# Reading an antibody interface on the RimO TRAM domain

A loop tyrosine lying close to two aspartates gave this site its character: an aromatic ring to lean against, with negative charge beside it. The target was the TRAM domain of the ribosomal protein uS12 methylthiotransferase RimO from Rippkaea orientalis, and the binder was an antibody Fv. All structures and effects on binding were computed, not measured.

Target sequence: QNCIGQTVPVLIEQENPQTGQLIGRSPRFAPEVDGLVYVQGEAPLNTIVPVQITHADVYDLYGKTNL

Starting design: VH: EVQLVQSGAEVKKPGSSVKVSCKASGGSISDYPYSWVRQAPGQGLEWMGGIFADFLIINYAQKFQGRVTITADESTSTAYMELSSLRSEDTAVYYCAREGLPDRGLDIWGQGTLVTVSS VL: NFMLTQPHSVSESPGKTVTISCTRSSGSIDSTILYWYQQRPGSAPTTVIYRGDERFSGVPDRFSGSIDSSSNSASLTISGLKTEDEADYYCQSSLISPLSVVFGGGTKLTVL

Computed backbone of the complex, before any changes:
């Protein structure tokens, strides 16, 4: 919750080839953040990119990247 | 704050399709998850599917997979639910509802749209 | 997939306490988040309880929610019943995956 507005490193682990949906994880929040980061934008798989967090729910984070 | 305003009641014949709209007044349709829930006369609530458009997340209940299509148009701040191959048992009030964050409960509901399927 | 089972109806007198159960058919109740909705006749549902036990804004404190892991169930308890509490009540689970929603069958509360 207090992550909204912050930019965090996210390892992009998945891309849905049909929709372009990106999913990753951020090791920066390992103790408190155990969920996925859904990423709006474009990024290569298996890279770490900066993601600005815009939304959070009880399980996951949501953000955008401007490579 | 945000109000969800749905399109008006419809009467349809079996085998046809219906497309119900849900406009997010005072907010965006793409920056929160939105669900579609229906309620047949005298029956309970039944989740059909939903969309979180900014993040390309769309999910459908298995019962409706193949018959329902949920979309969003950011330029008009409107979500749509289209149900095809209508049957008489599809007669129901159809609601759109916004999923609140962080709690994921459905916190804002549209007024409902009655769809009647009759010959 | 699992079901959430609620009694079809419950009734009780004004001033008394009623409890509406919501039992998960398979898998642990603790692996999901529970919500409760109130629906008065002719109206859309409104949120009463979120996260199993937290009241939504504006909901009177005579409404409370709880989780019982041993019976694999959630409960909505309404004390000091008022005639205005007469409505249908639905539990709903929210799963880990986004947009993954399961409703209970609903309970009609009659206040005699």
């Amino acid at each position: 919750q207090n992550c909204i507005g912050q930019t965090v490193p996210v390892l992009i682990e998945q891309e849905n080839p049909q929709t372009g949906q990106l999913i990753g994880r951020s090791p920066r929040f390992a103790p408190e953040v155990d969920g996925l980061v859904y990423v709006q934008g474009e990024a290569p798989l298996n890279t770490i990119v900066p993601v600005q967090i815009t939304h959070a729910d009880v399980y996951d984070l949501y953000g955008k990247t401007n490579l | 704050e945000v109000q969800l305003v749905q399109s008006g009641a419809e009467v349809k014949k079996p085998g046809s399709s219906v497309k119900v709209s849900c406009k997010a007044s005072g907010g965006s349709i793409s920056d929160y998850p939105y669900s579609w829930v229906r309620q047949a006369p005298g029956q309970g609530l039944e989740w059909m599917g939903g969309i979180f458009a900014d993040f390309l997340i769309i999910n459908y209940a298995q019962k409706f997979q193949g018959r329902v299509t949920i979309t969003a148009d950011e330029s008009t701040s409107t979500a749509y639910m289209e149900l095809s191959s209508l049957r008489s048992e599809d007669t129901a009030v159809y609601y759109c509802a916004r999923e609140g964050l962080p709690d994921r409960g459905l916190d804002i509901w549209g007024q409902g749209t009655l769809v009647t399927v009759s010959s | 997939n699992f079901m959430l089972t609620q009694p079809h109806s419950v009734s009780e007198s004004p001033g008394k306490t009623v409890t509406i159960s919501c039992t998960r058919s398979s898998g642990s109740i603790d692996s999901t988040i529970l919500y409760w909705y109130q629906q008065r006749p002719g109206s859309a549902p409104t949120t009463v309880i979120y996260r199993g036990d937290e009241r939504f804004s504006g909901v009177p404190d005579r409404f409370s929610g709880s989780i019982d892991s041993s019976s694999n169930s959630a409960s909505l308890t309404i004390s000091g019943l008022k005639t205005e509490d007469e409505a249908d009540y639905y539990c709903q689970s929210s799963l880990i995956s986004p947009l993954s929603v399961v409703f209970g069958g609903g309970t009609k509360l009659t206040v005699l």

The prefixes H: and L: mark the binder's heavy and light chains, and target residues carry no prefix. Numbering is sequential along each chain. Each step was made on the parent sequence, meaning the best design up to that point.

In the starting model, that tyrosine, Y59, touched L:I33, L:I96 and H:R104, and the arginine also formed salt bridges with D57 and D60. Nearby, CDR-H2 laid H:F52, H:F55, H:L56 and H:I57 across a surface built mostly from strands, including Q21, Y38, H55 and Y62.

## 1. H:P102→G + L:I96→R

This mutant was predicted to bind more avidly than the starting design. In CDR-L3, arginine kept the isoleucine's contact with Y59 and reached D34, adding a salt bridge and a hydrogen bond to its backbone. In CDR-H3, glycine gave up the proline's packing on Q1 and D57 and its backbone bond to V58. The new polar contacts plausibly outweighed that loss, although neither edit was tested alone. Both were carried forward.

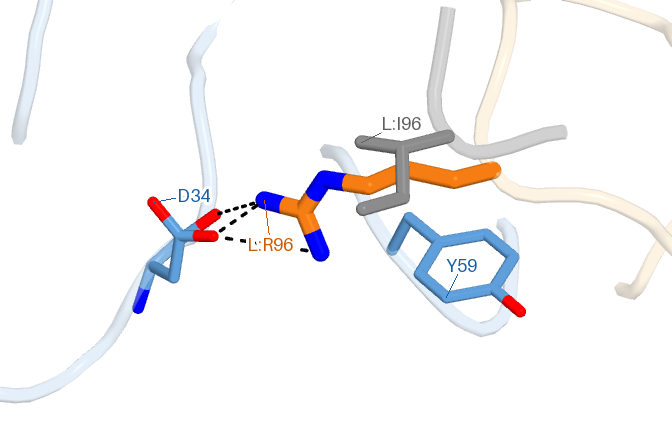
L:I96→R is shown with D34 and Y59, with the old side chain gray, the new one orange and target residues blue. Here and below, any dashes link polar atoms that lie close in one sampled model; the text counts only contacts that most of the models share.

## 2. H:I57→L + H:R104→L

Against the parent sequence, predicted binding was far weaker. H:I57 had rested on Y38 and Y62, while H:R104 had paired with D57 and lain against Y59. The variant could not be placed reliably on the target. Leucine cannot complement an aspartate's charge, which offered a likely explanation, though the altered branching at H:57 may also have mattered.

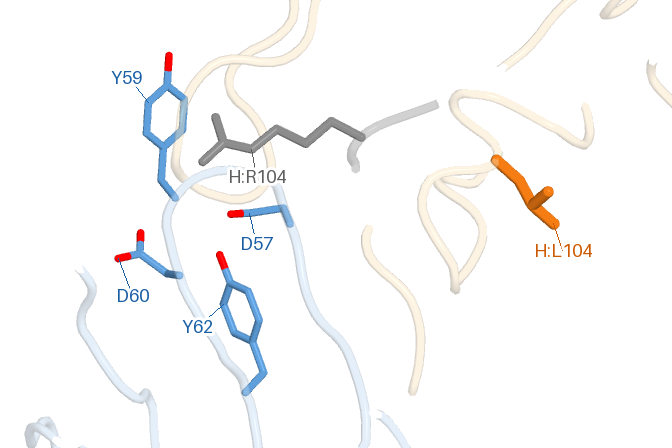
H:R104→L is overlaid on the parent's pose beside D57, Y59, D60 and Y62.

## 3. H:F55→K + H:I57→S

Modelled affinity was severely compromised. The H:F55 ring had covered Y38, V39, Q40, Y62 and G63, with H:I57 sharing the tyrosines. No dependable binding geometry emerged for the variant. A charged lysine and a small serine were presumably poor substitutes on a surface where nonpolar side chains had been shielded from water.

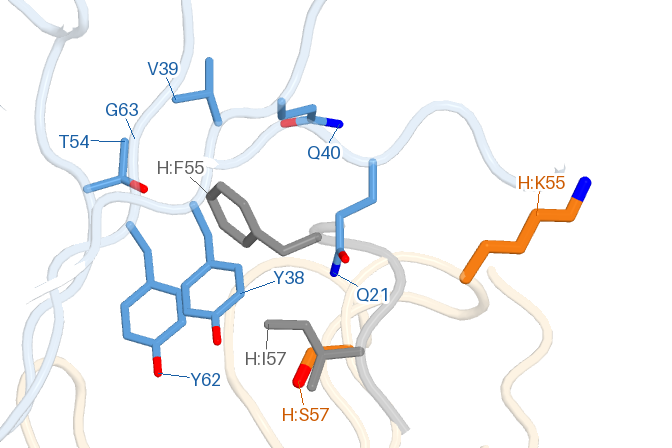
H:F55→K + H:I57→S is laid onto the parent's pose near Y38, V39, Q40 and Y62.

## 4. H:P33→S + L:L95→F

The computed effect on binding was strongly negative. H:P33 had packed against H55, whereas L:L95 had only grazed Y59, and the variant's placement was uncertain. Such modest contacts did not explain so large a loss. Removing proline's rigidity or inserting a bulky ring might have disturbed the binder's loops.

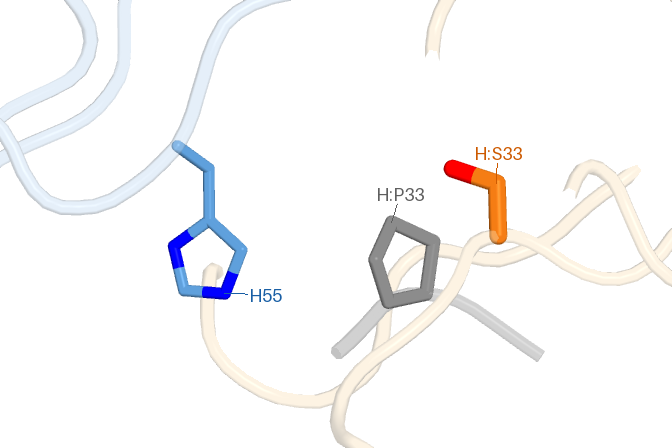
H:P33→S appears beside the target's H55.

## 5. H:G102→R + L:T32→K

This pair was predicted to be favorable for binding. Where glycine had merely brushed H55 and A56, H:R102 packed against I4 and made a backbone-to-backbone hydrogen bond with A56. L:K32 reached V58, whereas threonine had lacked a steady partner. Elsewhere, H:Y32 met H55 and L:D30 bonded to Y59, while H:D103 lost its hold on D57 and V58.

Neither new residue formed a salt bridge, a reminder that long basic side chains also offer hydrocarbon for packing. Both edits entered the parent sequence.

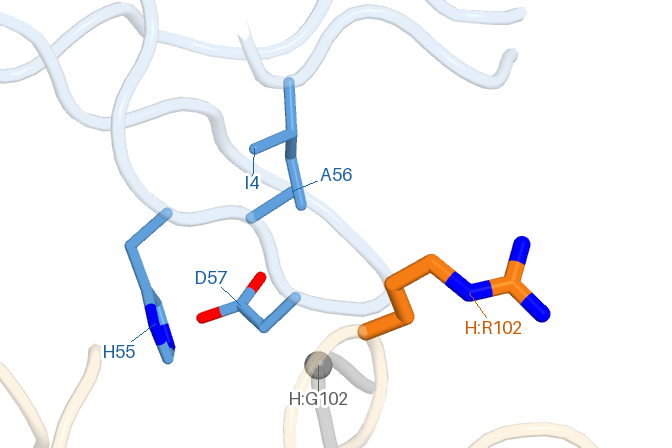
H:G102→R is shown with I4, H55, A56 and D57.

## 6. H:F55→N + H:I57→S

The mutant was expected to bind far less avidly than the parent sequence. The edits removed the ring spanning the target's strands and the isoleucine on Y38, and no trustworthy complex resulted. Asparagine is neutral, so the similar loss in step 3 need not have come from lysine's charge. Lost nonpolar packing fitted both results, but the shared serine edit prevented blaming H:55 alone.

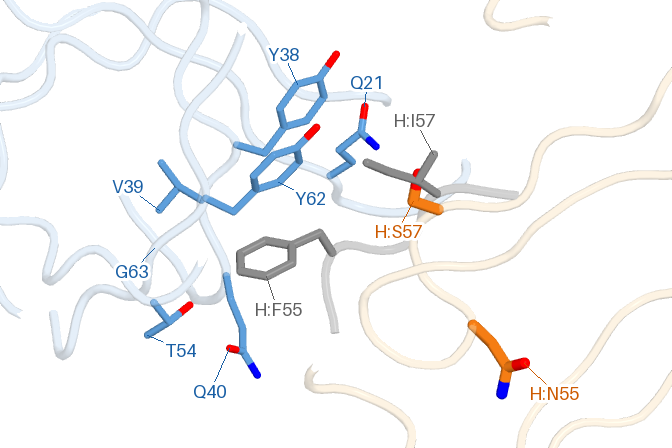
H:F55→N + H:I57→S is superimposed on the parent's pose near Y38, Q40, Y62 and G63.

## 7. H:F52→H + H:I57→Q

Compared with the parent sequence, modelled binding was much weaker. H:F52 had leaned on H55 and Y62, and H:I57 on Y38; their replacements could not be positioned with confidence. Histidine and glutamine retain much of the original bulk but add polar groups, which may have been costly to bury here.

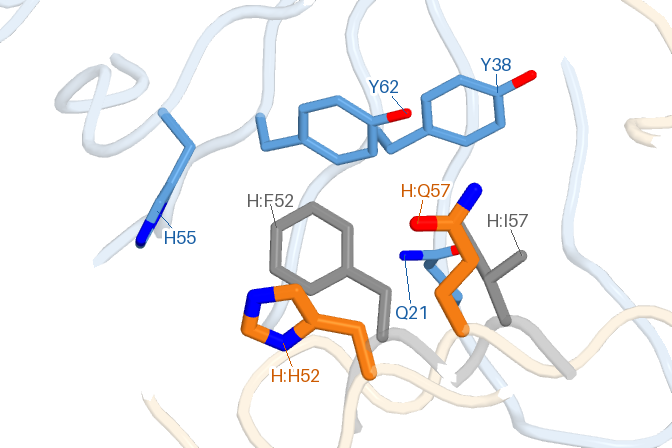
H:F52→H + H:I57→Q appears with Q21, Y38, H55 and Y62.

## 8. H:D103→E + L:I33→R

Predicted affinity was badly compromised. L:I33 had contacted both V58 and Y59, but arginine kept only Y59. H:D103 had been at the margin of the interface, and glutamate found no lasting partner. The neighboring H:R102 also lost its backbone bond to A56. Extra positive charge near this acidic loop was therefore no guarantee of improvement, perhaps because L:33 faced its nonpolar side.

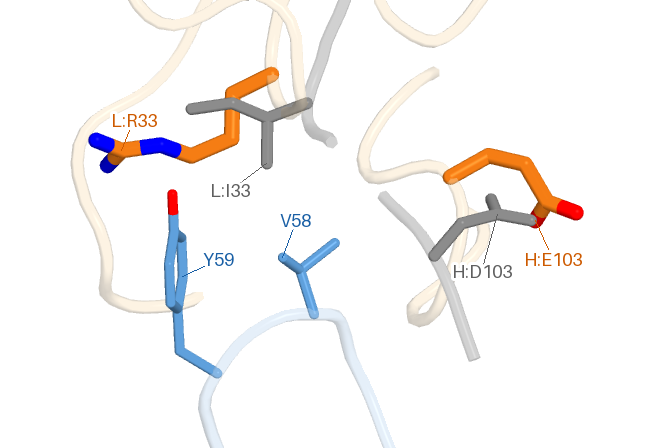
H:D103→E + L:I33→R is shown with V58 and Y59.

## 9. H:L56→N + H:R102→T

The modelled effect on binding was sharply negative. Asparagine stayed against T19 and Q21 and also touched G20, but the backbone hydrogen bond moved from Q21 to T19. Threonine lost the arginine's I4 packing and A56 bond, while H:Y32 and H:F52 came away from H55. New backbone bonds from H:D31 to H55 and from H:L101 to V58 apparently did not compensate.

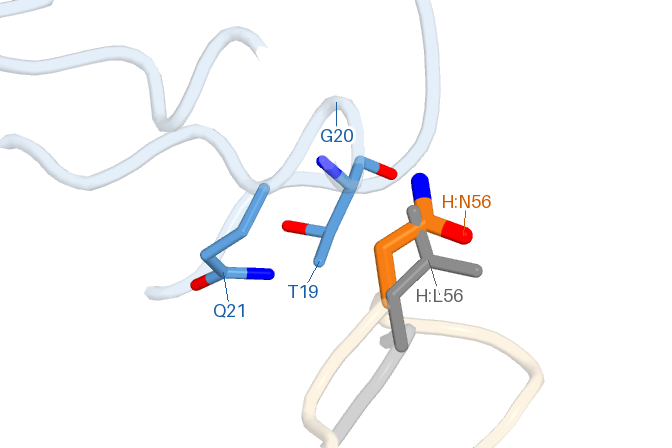
H:L56→N appears beside T19, G20 and Q21.

## 10. H:D31→Y + L:I33→V

These edits were computed to be unfavorable for binding. Tyrosine turned a glancing contact with H55 into packing and a backbone hydrogen bond, and it also bonded to the T54 backbone. The smaller valine still touched V58 and Y59. However, H:Y32 left H55, H:F55 lost its bond to Q21, and H:L101 left I4. Local gains seemed to have been paid for elsewhere.

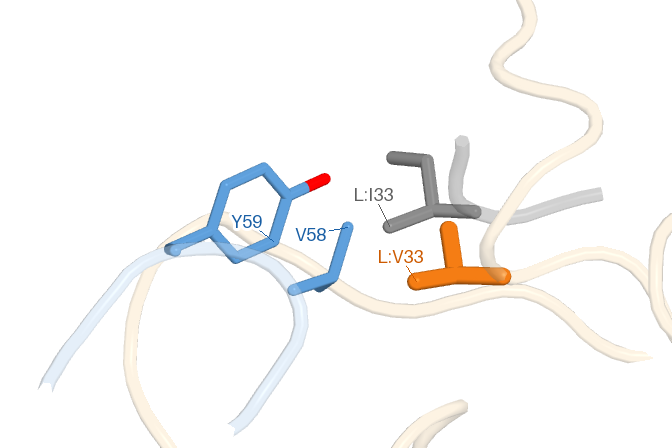
L:I33→V is shown against V58 and Y59.

## 11. H:D54→N + L:I33→L

This mutant was predicted to bind much less avidly than the parent sequence. Asparagine sat more fully against Q40 than aspartate had, leucine retained V58 and Y59, and L:R96 regained a salt bridge to D34. H:Y32, H:F55 and H:L101 suffered the same losses as in step 10. The contacts did not explain why the penalty was larger here.

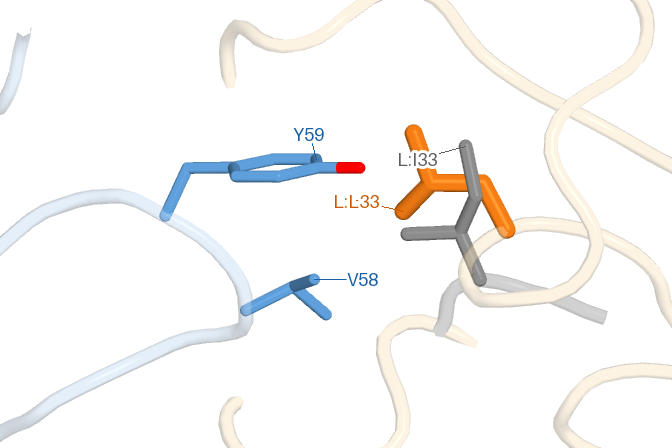
L:I33→L appears with V58 and Y59.

## 12. H:F52→Y + H:I57→L

Relative to the parent sequence, computed binding was far weaker. The original residues had packed against H55, Y62 and Y38, and the variant had no reliable bound arrangement. An added hydroxyl and a shifted methyl branch are usually mild changes, so the result suggested a close steric fit at one or both positions.

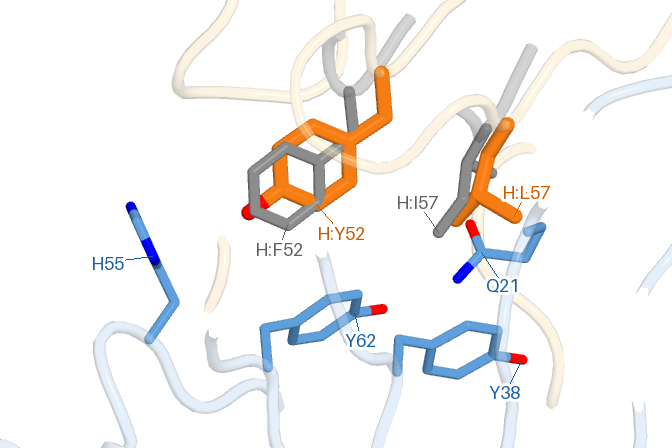
H:F52→Y + H:I57→L is shown among Q21, Y38, H55 and Y62.

## 13. L:I33→F + L:R96→Y

Expected affinity was heavily compromised. Both original residues had touched Y59, with L:I33 also on V58 and L:R96 paired with D60 in this parent. The variant's contacts could not be established. Tyrosine could not preserve the salt bridge, and the new rings may have crowded the target loop instead of stacking on Y59.

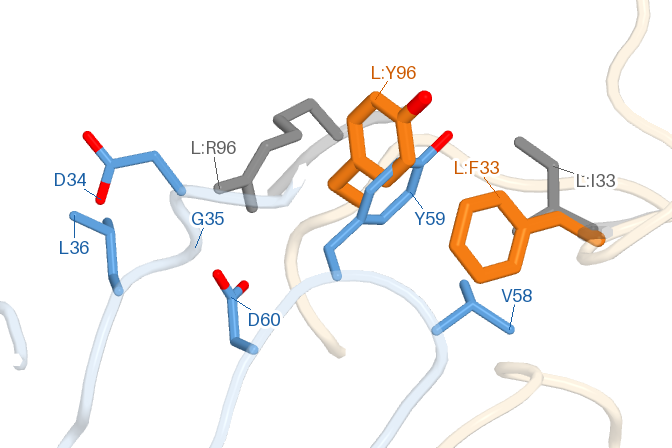
L:I33→F + L:R96→Y is overlaid on the parent's pose near D34, V58, Y59 and D60.

## 14. H:F52→M + H:R104→K

The predicted effect on binding was strongly negative. H:R104 had bridged D57 and D60, and H:F52 had lain against H55 and Y62. The variant did not settle convincingly on the target. Lysine keeps the charge but lacks arginine's broad guanidinium group, just as methionine stays nonpolar but lacks a flat ring. Either change of shape could have been responsible.

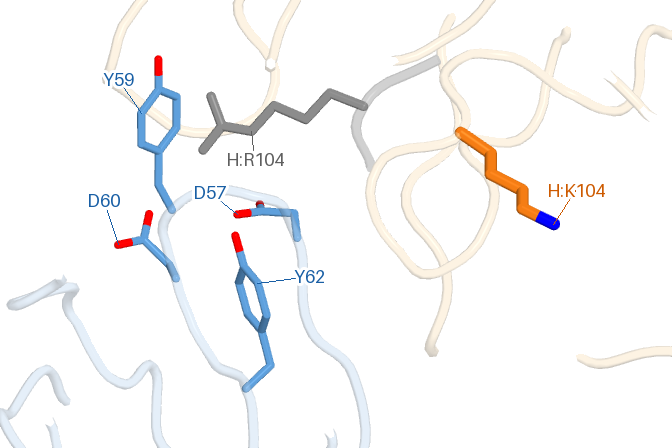
H:R104→K is laid onto the parent's pose beside D57, Y59, D60 and Y62.

## 15. H:F52→T + H:L101→F

This pair was modelled as highly unfavorable for binding. H:F52 and H:L101 had shared H55, while also touching Y62 and I4 respectively. No credible pose was obtained after the edits. Threonine may have left a gap, or phenylalanine may have overfilled the leucine's space. The design from step 5 remained the parent sequence.

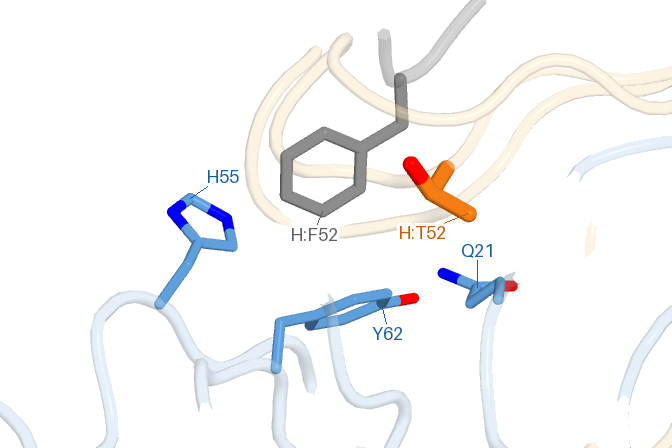
H:F52→T appears with Q21, H55 and Y62.

## 16. H:Y32→Q + H:R102→P

The mutant was expected to bind more avidly than the parent sequence. Glutamine only skimmed H55, where tyrosine had packed, but the adjacent H:D31 regained its backbone bond to that histidine. Proline, the starting residue at H:102, exchanged the arginine's I4 and A56 contacts for packing on D57 and a backbone-to-backbone bond with V58. H:I57 also recovered Y62.

Proline's restricted backbone may have held CDR-H3 in a shape suited to the target loop, although its contribution was not separated from glutamine's. Both edits were kept.

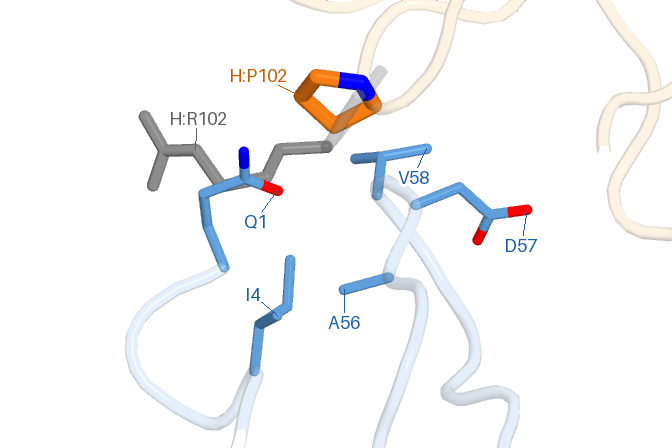
H:R102→P is shown with Q1, I4, A56, D57 and V58.

## 17. H:D54→G + L:R96→K

Against the new parent sequence, predicted binding was much weaker. Glycine made a backbone hydrogen bond to Q40, which aspartate had scarcely reached. Lysine stayed on Y59 but lost the arginine's salt bridge to D60 and its bond to the D34 backbone. This suggested that charge alone was insufficient at L:96, though glycine may also have loosened CDR-H2.

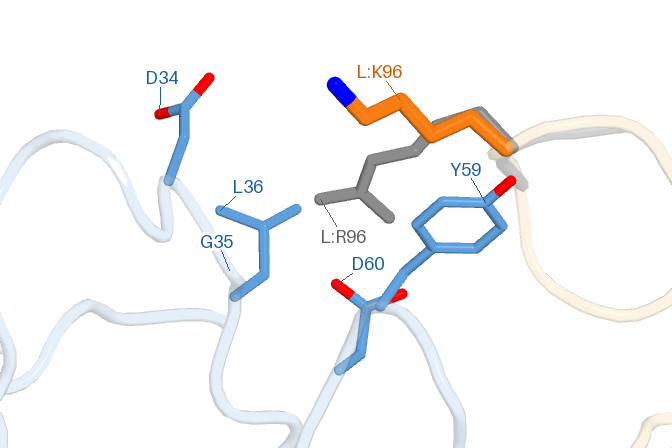
L:R96→K appears with D34, G35, L36, Y59 and D60.

## 18. H:P102→R + H:R104→W

Computed affinity was severely compromised. The edits replaced the proline bonded to V58 and the arginine paired with D57 and D60, leaving the binding geometry unresolved. An earlier parent had accommodated arginine at H:102, so suspicion fell mainly on the bulky, uncharged tryptophan. Neither edit was kept.

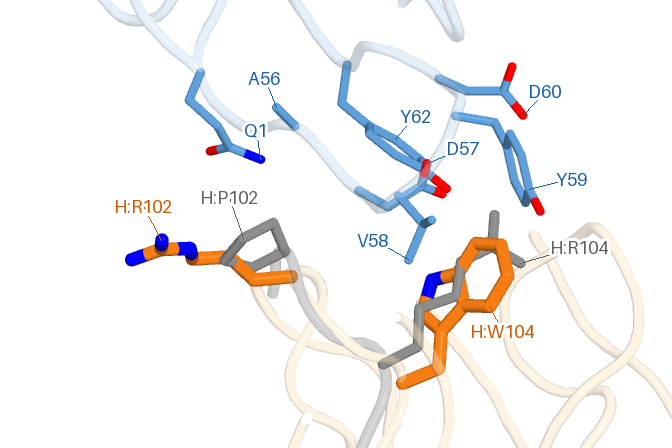
H:P102→R + H:R104→W is shown near D57, V58, Y59 and D60.

## The resulting design

The best design was the one from step 16, predicted to bind far better than the start. Because H:102 had returned to proline, its net edits were H:Y32→Q + L:T32→K + L:I96→R.

Final design: VH: EVQLVQSGAEVKKPGSSVKVSCKASGGSISDQPYSWVRQAPGQGLEWMGGIFADFLIINYAQKFQGRVTITADESTSTAYMELSSLRSEDTAVYYCAREGLPDRGLDIWGQGTLVTVSS VL: NFMLTQPHSVSESPGKTVTISCTRSSGSIDSKILYWYQQRPGSAPTTVIYRGDERFSGVPDRFSGSIDSSSNSASLTISGLKTEDEADYYCQSSLRSPLSVVFGGGTKLTVL

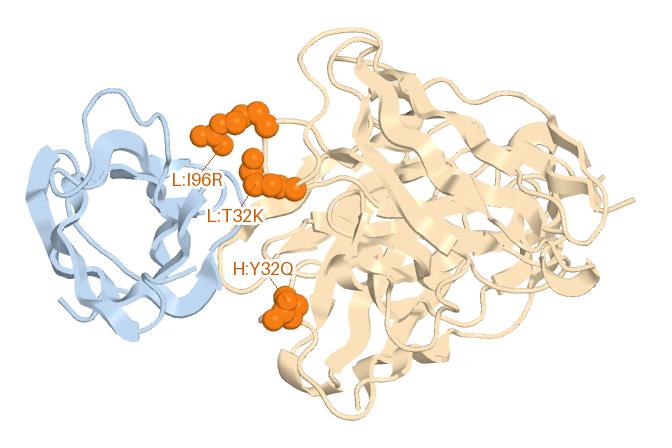
The whole final complex is shown with the target pale blue, the binder pale orange and the side chains that differ from the start as orange spheres.

## What this target wanted from a binder

On the strand surface around Y38, H55 and Y62, the predictions favored closely fitted nonpolar side chains: phenylalanines at H:52 and H:55, isoleucine at H:57 and leucine at H:101, with H:L56 alongside on T19 to Q21.

At the loop from D57 to D60, they favored arginines at H:104 and L:96, each able to lie against Y59 while pairing with aspartate. L:I33 and L:K32 covered V58, and proline at H:102 accompanied a bond to its backbone.

Variants that put polar residues into the CDR-H2 patch, replaced H:R104 or L:R96, or altered L:I33 were all predicted to bind worse, even when the swaps looked conservative. Since every step paired two edits, these preferences remained inferences about individual positions. Together, they favored preserving side-chain shape as carefully as charge or hydrophobicity.